# Editing a nanobody against an SMI1 / KNR4 family protein

The target is an SMI1 / KNR4 family protein from Planctomycetota: MSNEHLPKLLEIPRGGSPPFEGNWRSVEQPLGLALPGSYKTLVDRFGASTWADFLHVLSPFDEEYNLQDVGRQVIEADKVSRSKFPSHYPLPLFPEAGGLLPWAVTDNGDVLYFITRGPADDWPTLIKGPRAPEFEVSFLAPAMLAYRIAAGFYRSTILPEL

Our starting binder is this nanobody: QVQLVESGGGLVQPGGSLRLSCAASGSTFRVNTMGWYRQAPGKQRELVAHILDEGRTAYADSVKGRFTISRDNAKNTVYLQMNSLKPEDTAVYYCNEDGQVTNMEELLNLRGYDSWGQGTQVTVSS

The two are predicted to dock like this:
């Protein structure tokens, strides 16, 4: 996405239902979870989108940056690492109850996960780099988090400054 | 847990000024970005302004040049100076903080993830 679209992320509501609900039922029923309204609206508006040539938002409707496929690959790698270093993974991994569910990735191999505990519109995002125990949690809604990362208004201990 | 308390709202005539403040209490983690949002009756909550801990700011187009956000990092307090107020600025104003947690003990000890205040009413009417 070019920088001209970046301010449009600020227009996305924190939560609620997206305007086009039919496709999301087909995603959410097999997942067994409702997804955050901010995330669904972000995907409905921009698809699987790339921000600042760095942050890739996953979509269940995209072939390359697919939510389910990329998420499965990430979680399988996480499970292998957890078997070797269980103390590095104190939170569950989707589909375990309350487990981490990937929703965005970066060119550095960082992953942004929903922490799927409680109501979907209240899920925080856990950010973790590859092969490291360090993590960072943000309580921002997905579209706001994407905006702040891409606009340089998110100072991170994991992600580079953009 | 962390509790945000807004103050400074009230009734003001068009063209008037108000200064809002928001203080955090009970904080156990680092605050990165603080901001103000507003919600008018029957409308969705919308961004007003953000400020980073180093002072960089962003504003909604509808308030640029009229509102100024500032922060006092020592007090974990954010301010919104609102000048040239218009009837369309009438709303409940909420402050928000983006608390970052990088420690599992802090994450597991958190009760609730609500980083919003209760809101303060601003009414602009003649």
């Amino acid at each position: 996405m070019s920088n001209e679209h970046l301010p449009k992320l600020l227009e996305i509501p924190r939560g609620g239902s997206p305007p086009f609900e039919g496709n999301w039922r087909s995603v959410e029923q097999p997942l067994g979870l409702a997804l955050p309204g901010s995330y669904k609206t972000l995907v409905d508006r921009f698809g699987a989108s790339t921000w600042a040539d760095f942050l890739h938002v996953l979509s269940p409707f995209d072939e390359e940056y697919n939510l389910q496929d990329v998420g499965r690959q990430v979680i399988e790698a996480d499970k292998v690492s957890r078997s070797k270093f269980p103390s590095h993974y104190p939170l569950p991994l989707f589909p375990e109850a309350g487990g981490l569910l990937p929703w965005a990735v970066t060119d550095n191999g960082d992953v942004l996960y929903f922490i799927t505990r409680g109501p979907a519109d209240d899920w925080p995002t856990l950010i973790k780099g590859p092969r490291a125990p360090e993590f960072e949690v943000s309580f921002l809604a997905p579209a706001m988090l994407a905006y702040r990362i891409a606009a340089g208004f998110y100072r991170s201990t994991i992600l580079p400054e953009l | 847990q962390v509790q945000l308390v807004e103050s400074g709202g009230g009734l003001v005539q068009p063209g008037g000024s108000l200064r809002l403040s928001c203080a955090a209490s009970g904080s156990t983690f680092r605050v990165n970005t603080m901001g103000w949002y507003r919600q008018a009756p029957g409308k969705q909550r919308e961004l007003v302004a953000h400020i980073l801990d180093e002072g960089r700011t962003a504003y909604a187009d509808s308030v640029k040049g009229r509102f100024t956000i500032s922060r006092d990092n020592a007090k974990n307090t954010v301010y919104l100076q609102m000048n040239s107020l218009k009837p369309e600025d009438t709303a409940v104003y909420y402050c928000n903080e983006d608390g970052q947690v990088t420690n599992m003990e802090e994450l597991l000890n958190l009760r609730g993830y609500d980083s919003w205040g209760q809101g303060t009413q601003v009414t602009v009417s003649s």

Let's look at the site. The binder's CDR3 runs along target residues F135 to L140, while CDR1 and CDR2 meet target R148 and the loop from G152 to R155. Numbering is sequential along each chain, with no antibody scheme.

Every structure and binding change here is a computed prediction, not an observation.

## R30->D / A58->L

In CDR1, R30 sits near target R155, another positive charge; in CDR2, A58 rests on target F153. Compared with the starting design, this mutant ranks lower for predicted binding, and we drop it. D30 finds no lasting partner, while L58 still meets F153. Leucine may fit less comfortably, though either edit could be responsible.

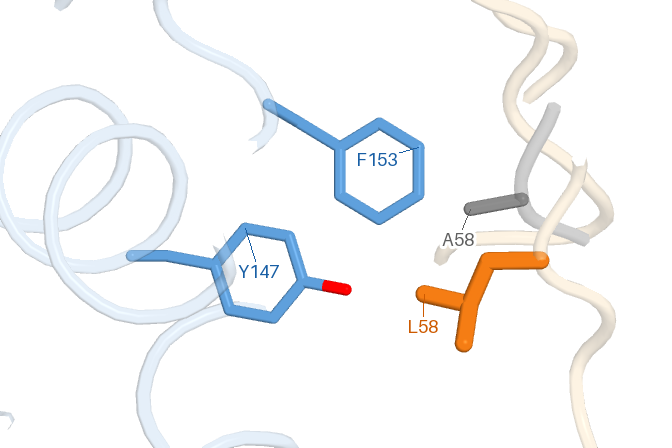
A58->L beside target Y147 and F153, with the old side chain gray, the new one orange and target residues blue. Here and below, any dashes link polar atoms that lie close in one sampled model; the text counts only contacts that most of the models share.

## T57->I / M104->K

T57 in CDR2 grazes target F153, and M104 in CDR3 lies against target P90 and F135. These edits make predicted binding stronger, so both carry forward. I57 has no steady contact, and K104 keeps only P90. Binder Q100 shifts a hydrogen bond from target Y154 to E136, while binder V101 and L107 gain packing, so perhaps CDR3 settles better.

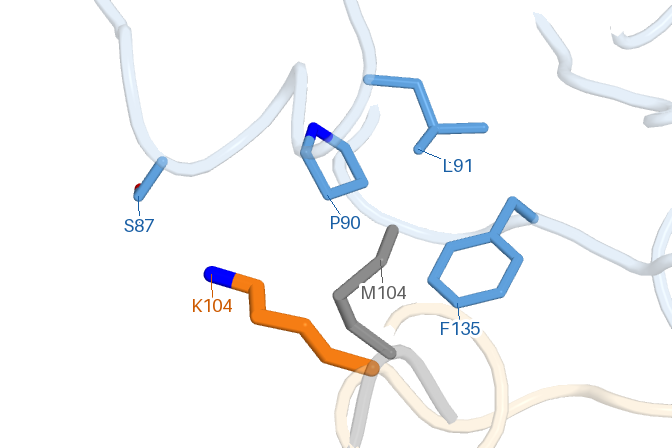
M104->K near target S87, P90, L91 and F135.

## L52->E / N103->Y

L52 in CDR2 leans on target R155; N103 in CDR3 brushes target F135. We would expect this mutant to bind far more weakly than the best design so far, and it is set aside. No reliable pose emerges, so lost nonpolar packing and tyrosine crowding are only guesses.

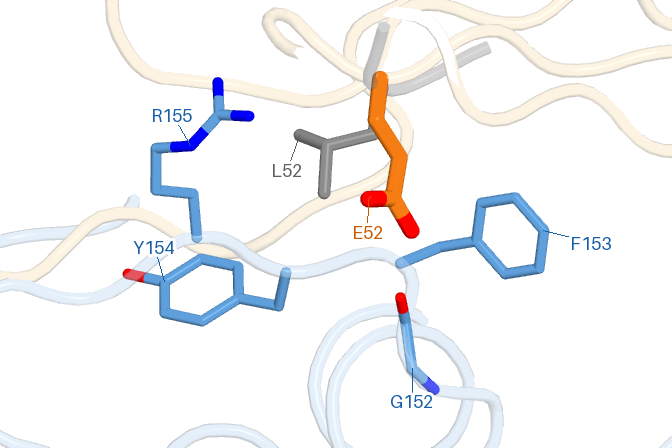
L52->E, overlaid on the earlier pose, beside target G152 to R155.

## F29->E / Q100->W

F29 in CDR1 touches target F139. Q100 in CDR3 hydrogen-bonds to target E136 and the R155 backbone. When these edits are modeled, the complex is greatly destabilized, and neither stays. E29 loses F139. W100 keeps a bond to E136 and packs broadly, but loses the backbone bond. The added surface apparently cannot make up for these losses.

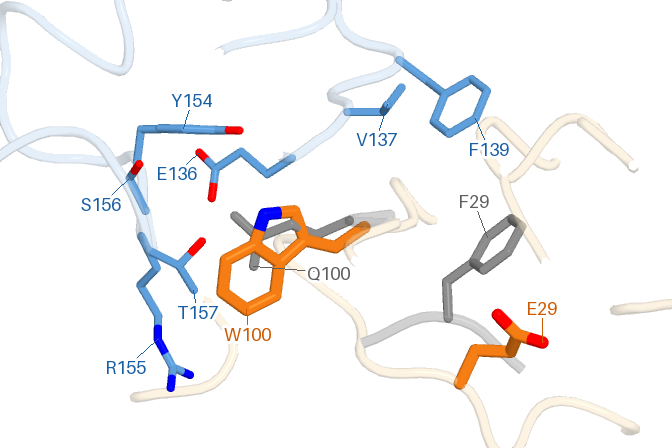
Q100->W and F29->E with target E136, F139 and R155.

## D98->V / Y113->A

In CDR3, D98 hydrogen-bonds to target S138 and the F139 backbone and touches L140, while Y113 rests on target F139. The predicted effect is strongly unfavorable for binding, so we discard both edits. The mutant cannot be placed reliably, plausibly because valine cannot make those bonds and alanine has no ring to pack.

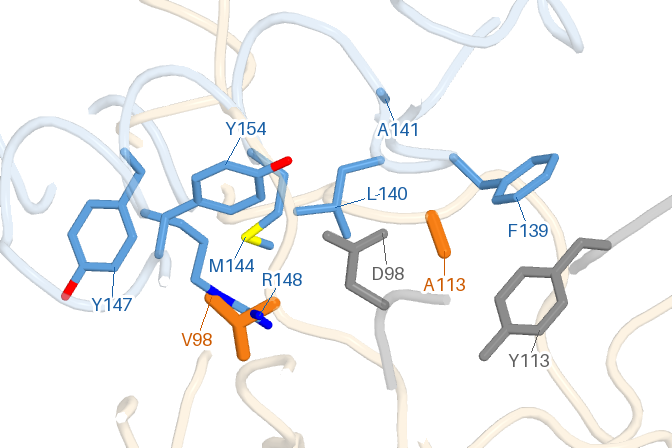
D98->V and Y113->A, overlaid on the earlier pose, near target F139, L140 and R148.

## G55->D / Q100->R

G55 in CDR2 has no steady partner, and binder Q100 bonds to target E136 and the R155 backbone. Against the best design so far, this mutant ranks far higher for predicted binding, and both edits stay.

R100 keeps the backbone bond, forms a salt bridge with E136 and hydrogen-bonds to target Y154. Binder H50 also gains a bond to target R148. Since D55 makes no lasting contact, the likelier cause is arginine, which combines reach, positive charge and several hydrogen-bond donors. Still, no mutant separates the two.

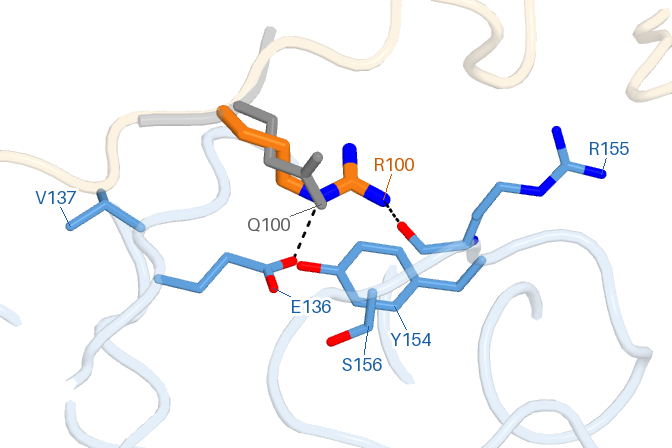
Q100->R among target E136, Y154 and R155.

## R56->S / G99->N

R56 in CDR2 bonds to the target's G152 backbone and touches F153, but lies near positive R155. G99 in CDR3 skims target V137 to F139. The edits make computed binding stronger, and we keep them. S56 retains F153, shedding both the bond and the charge clash; N99 skims the same residues. Reduced repulsion or a stiffer CDR3 might account for it.

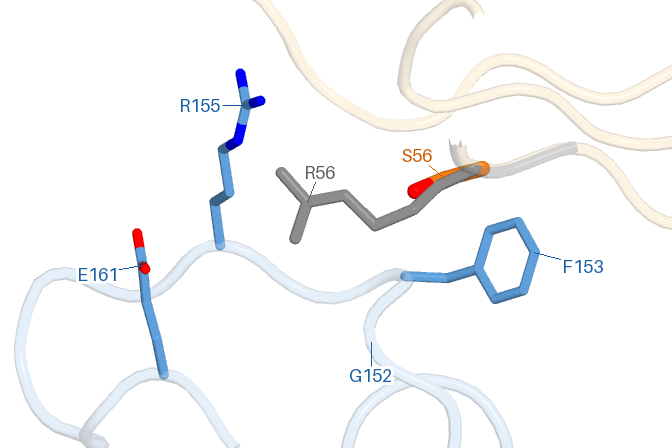
R56->S near target G152, F153, R155 and E161.

## A58->S / D98->S

Binder A58 rests on target F153, and binder D98 now forms a salt bridge with target R148 while touching L140. We would expect much weaker binding from this mutant, so it goes no further. There is no trustworthy pose, but serine lacks the charge for that bridge, which may contribute.

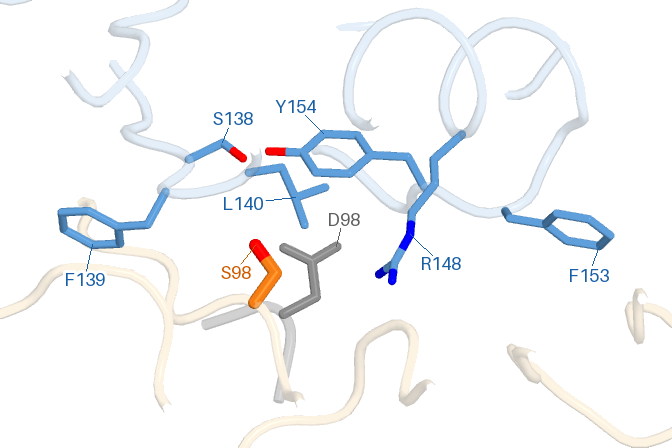
D98->S near target S138, L140 and R148.

## T33->Y / L52->F

T33 in CDR1 touches target R148 and bonds to the F153 backbone; binder L52 contacts target F153 and R155. Modeling these edits sharply destabilizes the complex, and we drop them. Both new rings engage only R155, and binder H50 loses its packing against target Y147 and F153. The extra bulk probably disrupts a close fit.

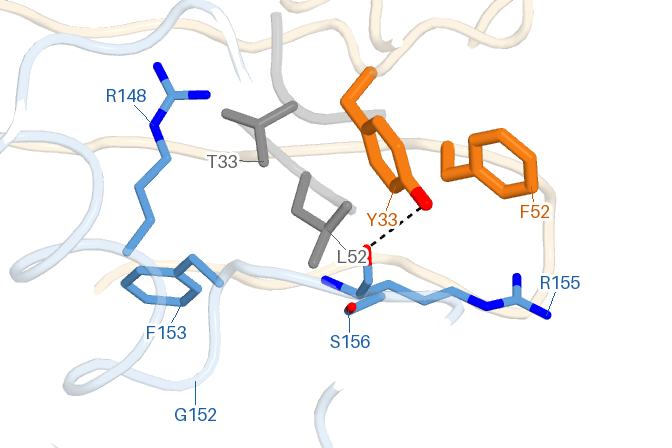
T33->Y and L52->F with target R148, F153 and R155.

## L110->S / Y113->F

Both of these CDR3 residues press against target F139. The computed effect is highly unfavorable for binding, and neither edit is kept. S110 loses steady contact, and F113 only grazes F139. This suggests that the target ring needs its nonpolar cover.

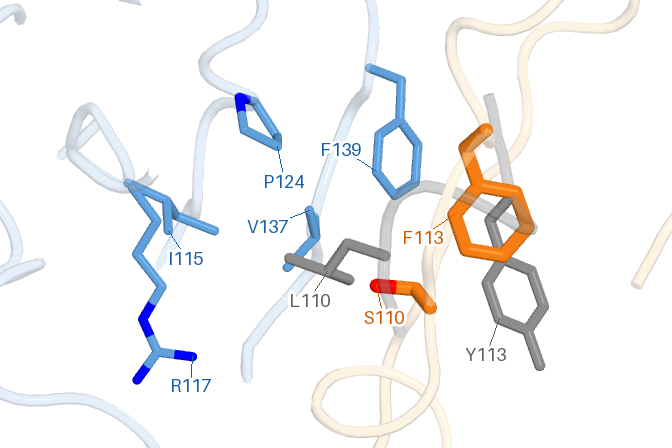
L110->S and Y113->F near target V137 and F139.

## T33->S / N103->S

Binder T33 engages target R148 and the F153 backbone, while binder N103 hardly reaches target F135. This mutant ranks far below the best design so far for predicted binding and is discarded. S33 trades threonine's contacts for a hydrogen bond to R148, and binder D98 loses its bridge to that arginine. S103 remains marginal. Threonine's methyl may help position R148.

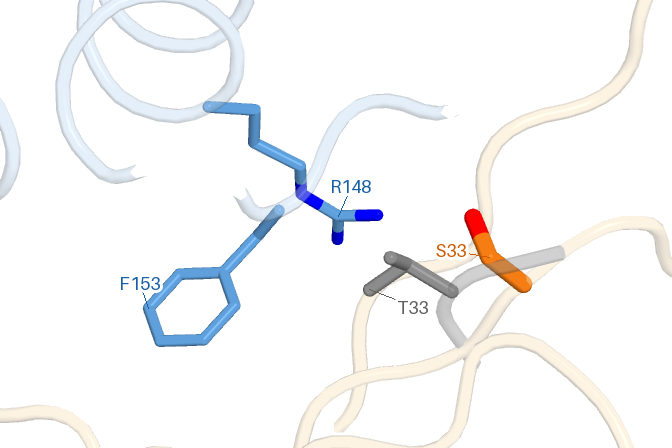
T33->S beside target R148 and F153.

## V101->K / L107->K

In CDR3, V101 pairs backbone to backbone with target V137 and touches V137 and F139. Binder L107 nestles against target P90, L91 and F135, and its backbone bonds to R117. The lysines make predicted binding much weaker, so we leave them behind. No dependable pose results; burying charges against these greasy surfaces is probably costly.

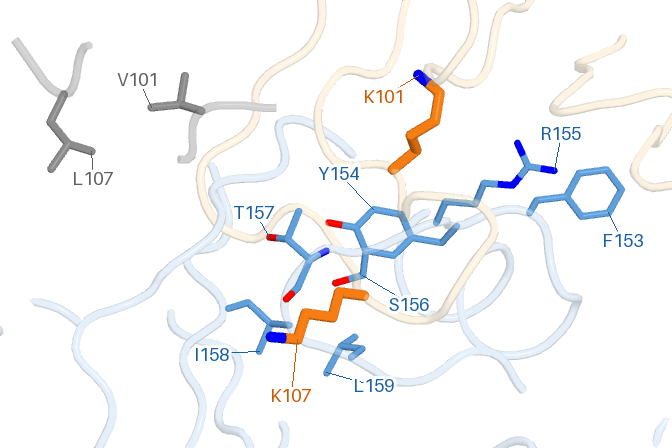
L107->K and V101->K, overlaid on the earlier pose, with target F153 to L159.

## N99->G / Y113->L

Binder N99 skims target V137 to F139, and binder Y113 lies against target F139. We would expect this mutant to bind more weakly, and it is not kept. G99 and L113 make much the same contacts, which explains little, although binder Q44 loses target P13.

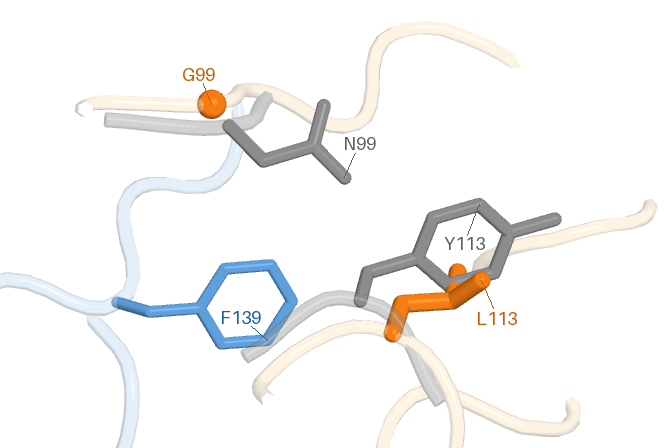
N99->G and Y113->L beside target F139.

## A58->S / N103->S

Binder A58 contacts target F153, and binder N103 brushes target F135. With both serines modeled, the complex is heavily destabilized, so neither stays. S58 keeps F153 and even hydrogen-bonds to target Y147, while S103 stays peripheral. Binder K104, however, loses a bond it has acquired to the target's S87 backbone. These contacts hardly explain so large a drop.

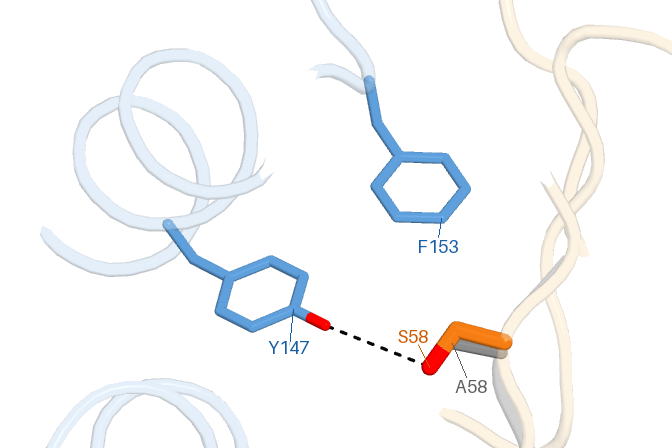
A58->S beside target Y147 and F153.

## N32->R / S56->R

N32 in CDR1 now has no steady contact; binder S56 touches target F153. The predicted effect is about neutral for binding, and the best design so far stands. R32 finds no partner. R56 regains its bond to target G152 and bridges to E161, perhaps offsetting renewed repulsion from R155. So we shouldn't credit the earlier gain to S56 alone.

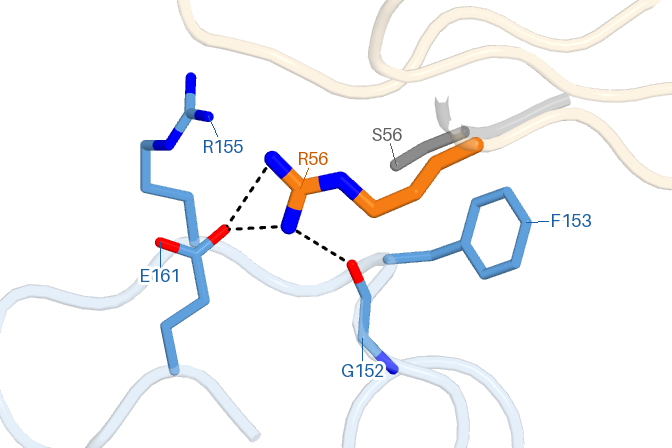
S56->R among target G152, F153, R155 and E161.

## V31->Q / L110->W

V31 in CDR1 lightly touches target R155, and binder L110 covers target F139. This mutant ranks below the best design so far for predicted binding and is dropped. Q31 stays marginal. W110 keeps F139 and adds target P124, but binder V101 loses packing with target V137, and binder K104 its bond to target S87. The large ring may displace CDR3.

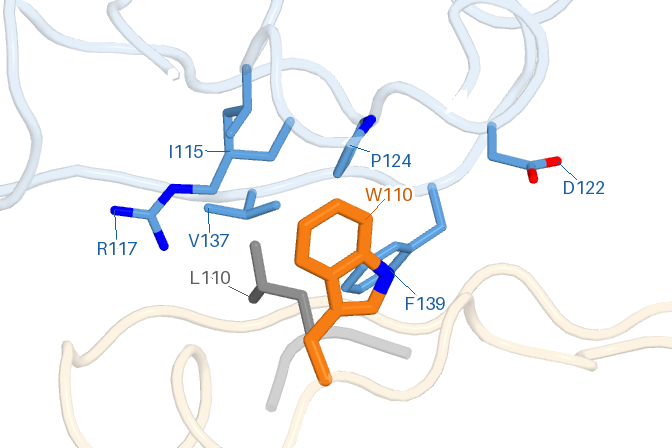
L110->W near target P124, V137 and F139.

## D53->N / L110->I

D53 in CDR2 forms a salt bridge with target R155; binder L110 sits on target F139. These edits make modeled binding far weaker, and we keep neither. N53 scarcely reaches R155, whereas I110 still meets F139. That points to the lost charge, without clearing isoleucine's different shape.

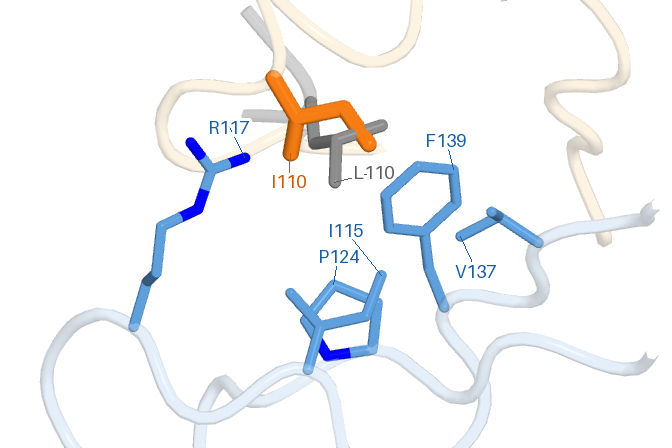
L110->I near target P124, V137 and F139.

## What this target wants

The best design overall is: QVQLVESGGGLVQPGGSLRLSCAASGSTFRVNTMGWYRQAPGKQRELVAHILDEDSIAYADSVKGRFTISRDNAKNTVYLQMNSLKPEDTAVYYCNEDNRVTNKEELLNLRGYDSWGQGTQVTVSS

It carries G55->D / R56->S / T57->I / G99->N / Q100->R / M104->K. Its predicted binding is far better than the starting design's, and its interface is modeled with confidence.

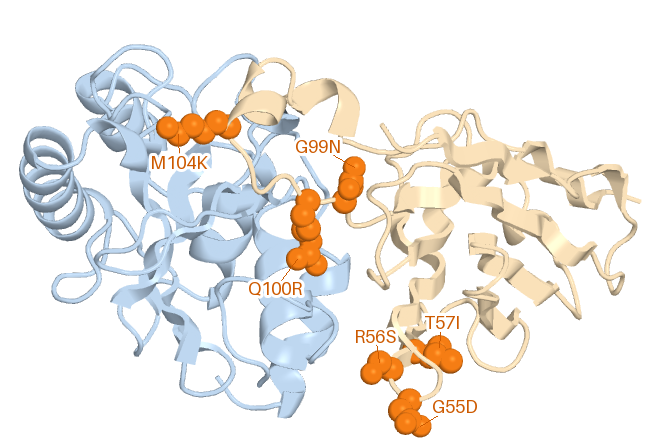
The final complex, with the target pale blue, the binder pale orange and side chains changed from the start as orange spheres.

Remember that the edits come in pairs, so preferences at single positions are inferences. The predictions favor complementary charges: binder R100 against target E136, binder D98 against target R148, and binder D53 against target R155.

They also favor nonpolar cover, with binder V101, L110 and Y113 around target F139, and binder L107 against target P90, L91 and F135. Near target F153, they prefer the binder's existing, modestly sized side chains: threonine at 33, leucine at 52 and alanine at 58.

Finally, the predictions argue against neutralizing those aspartates, putting charge into the nonpolar patches, or adding bulky rings at binder positions 33, 52, 100 and 110. Even serine deserves caution at 33, 58 and 103: an extra contact, by itself, does not mean better predicted binding.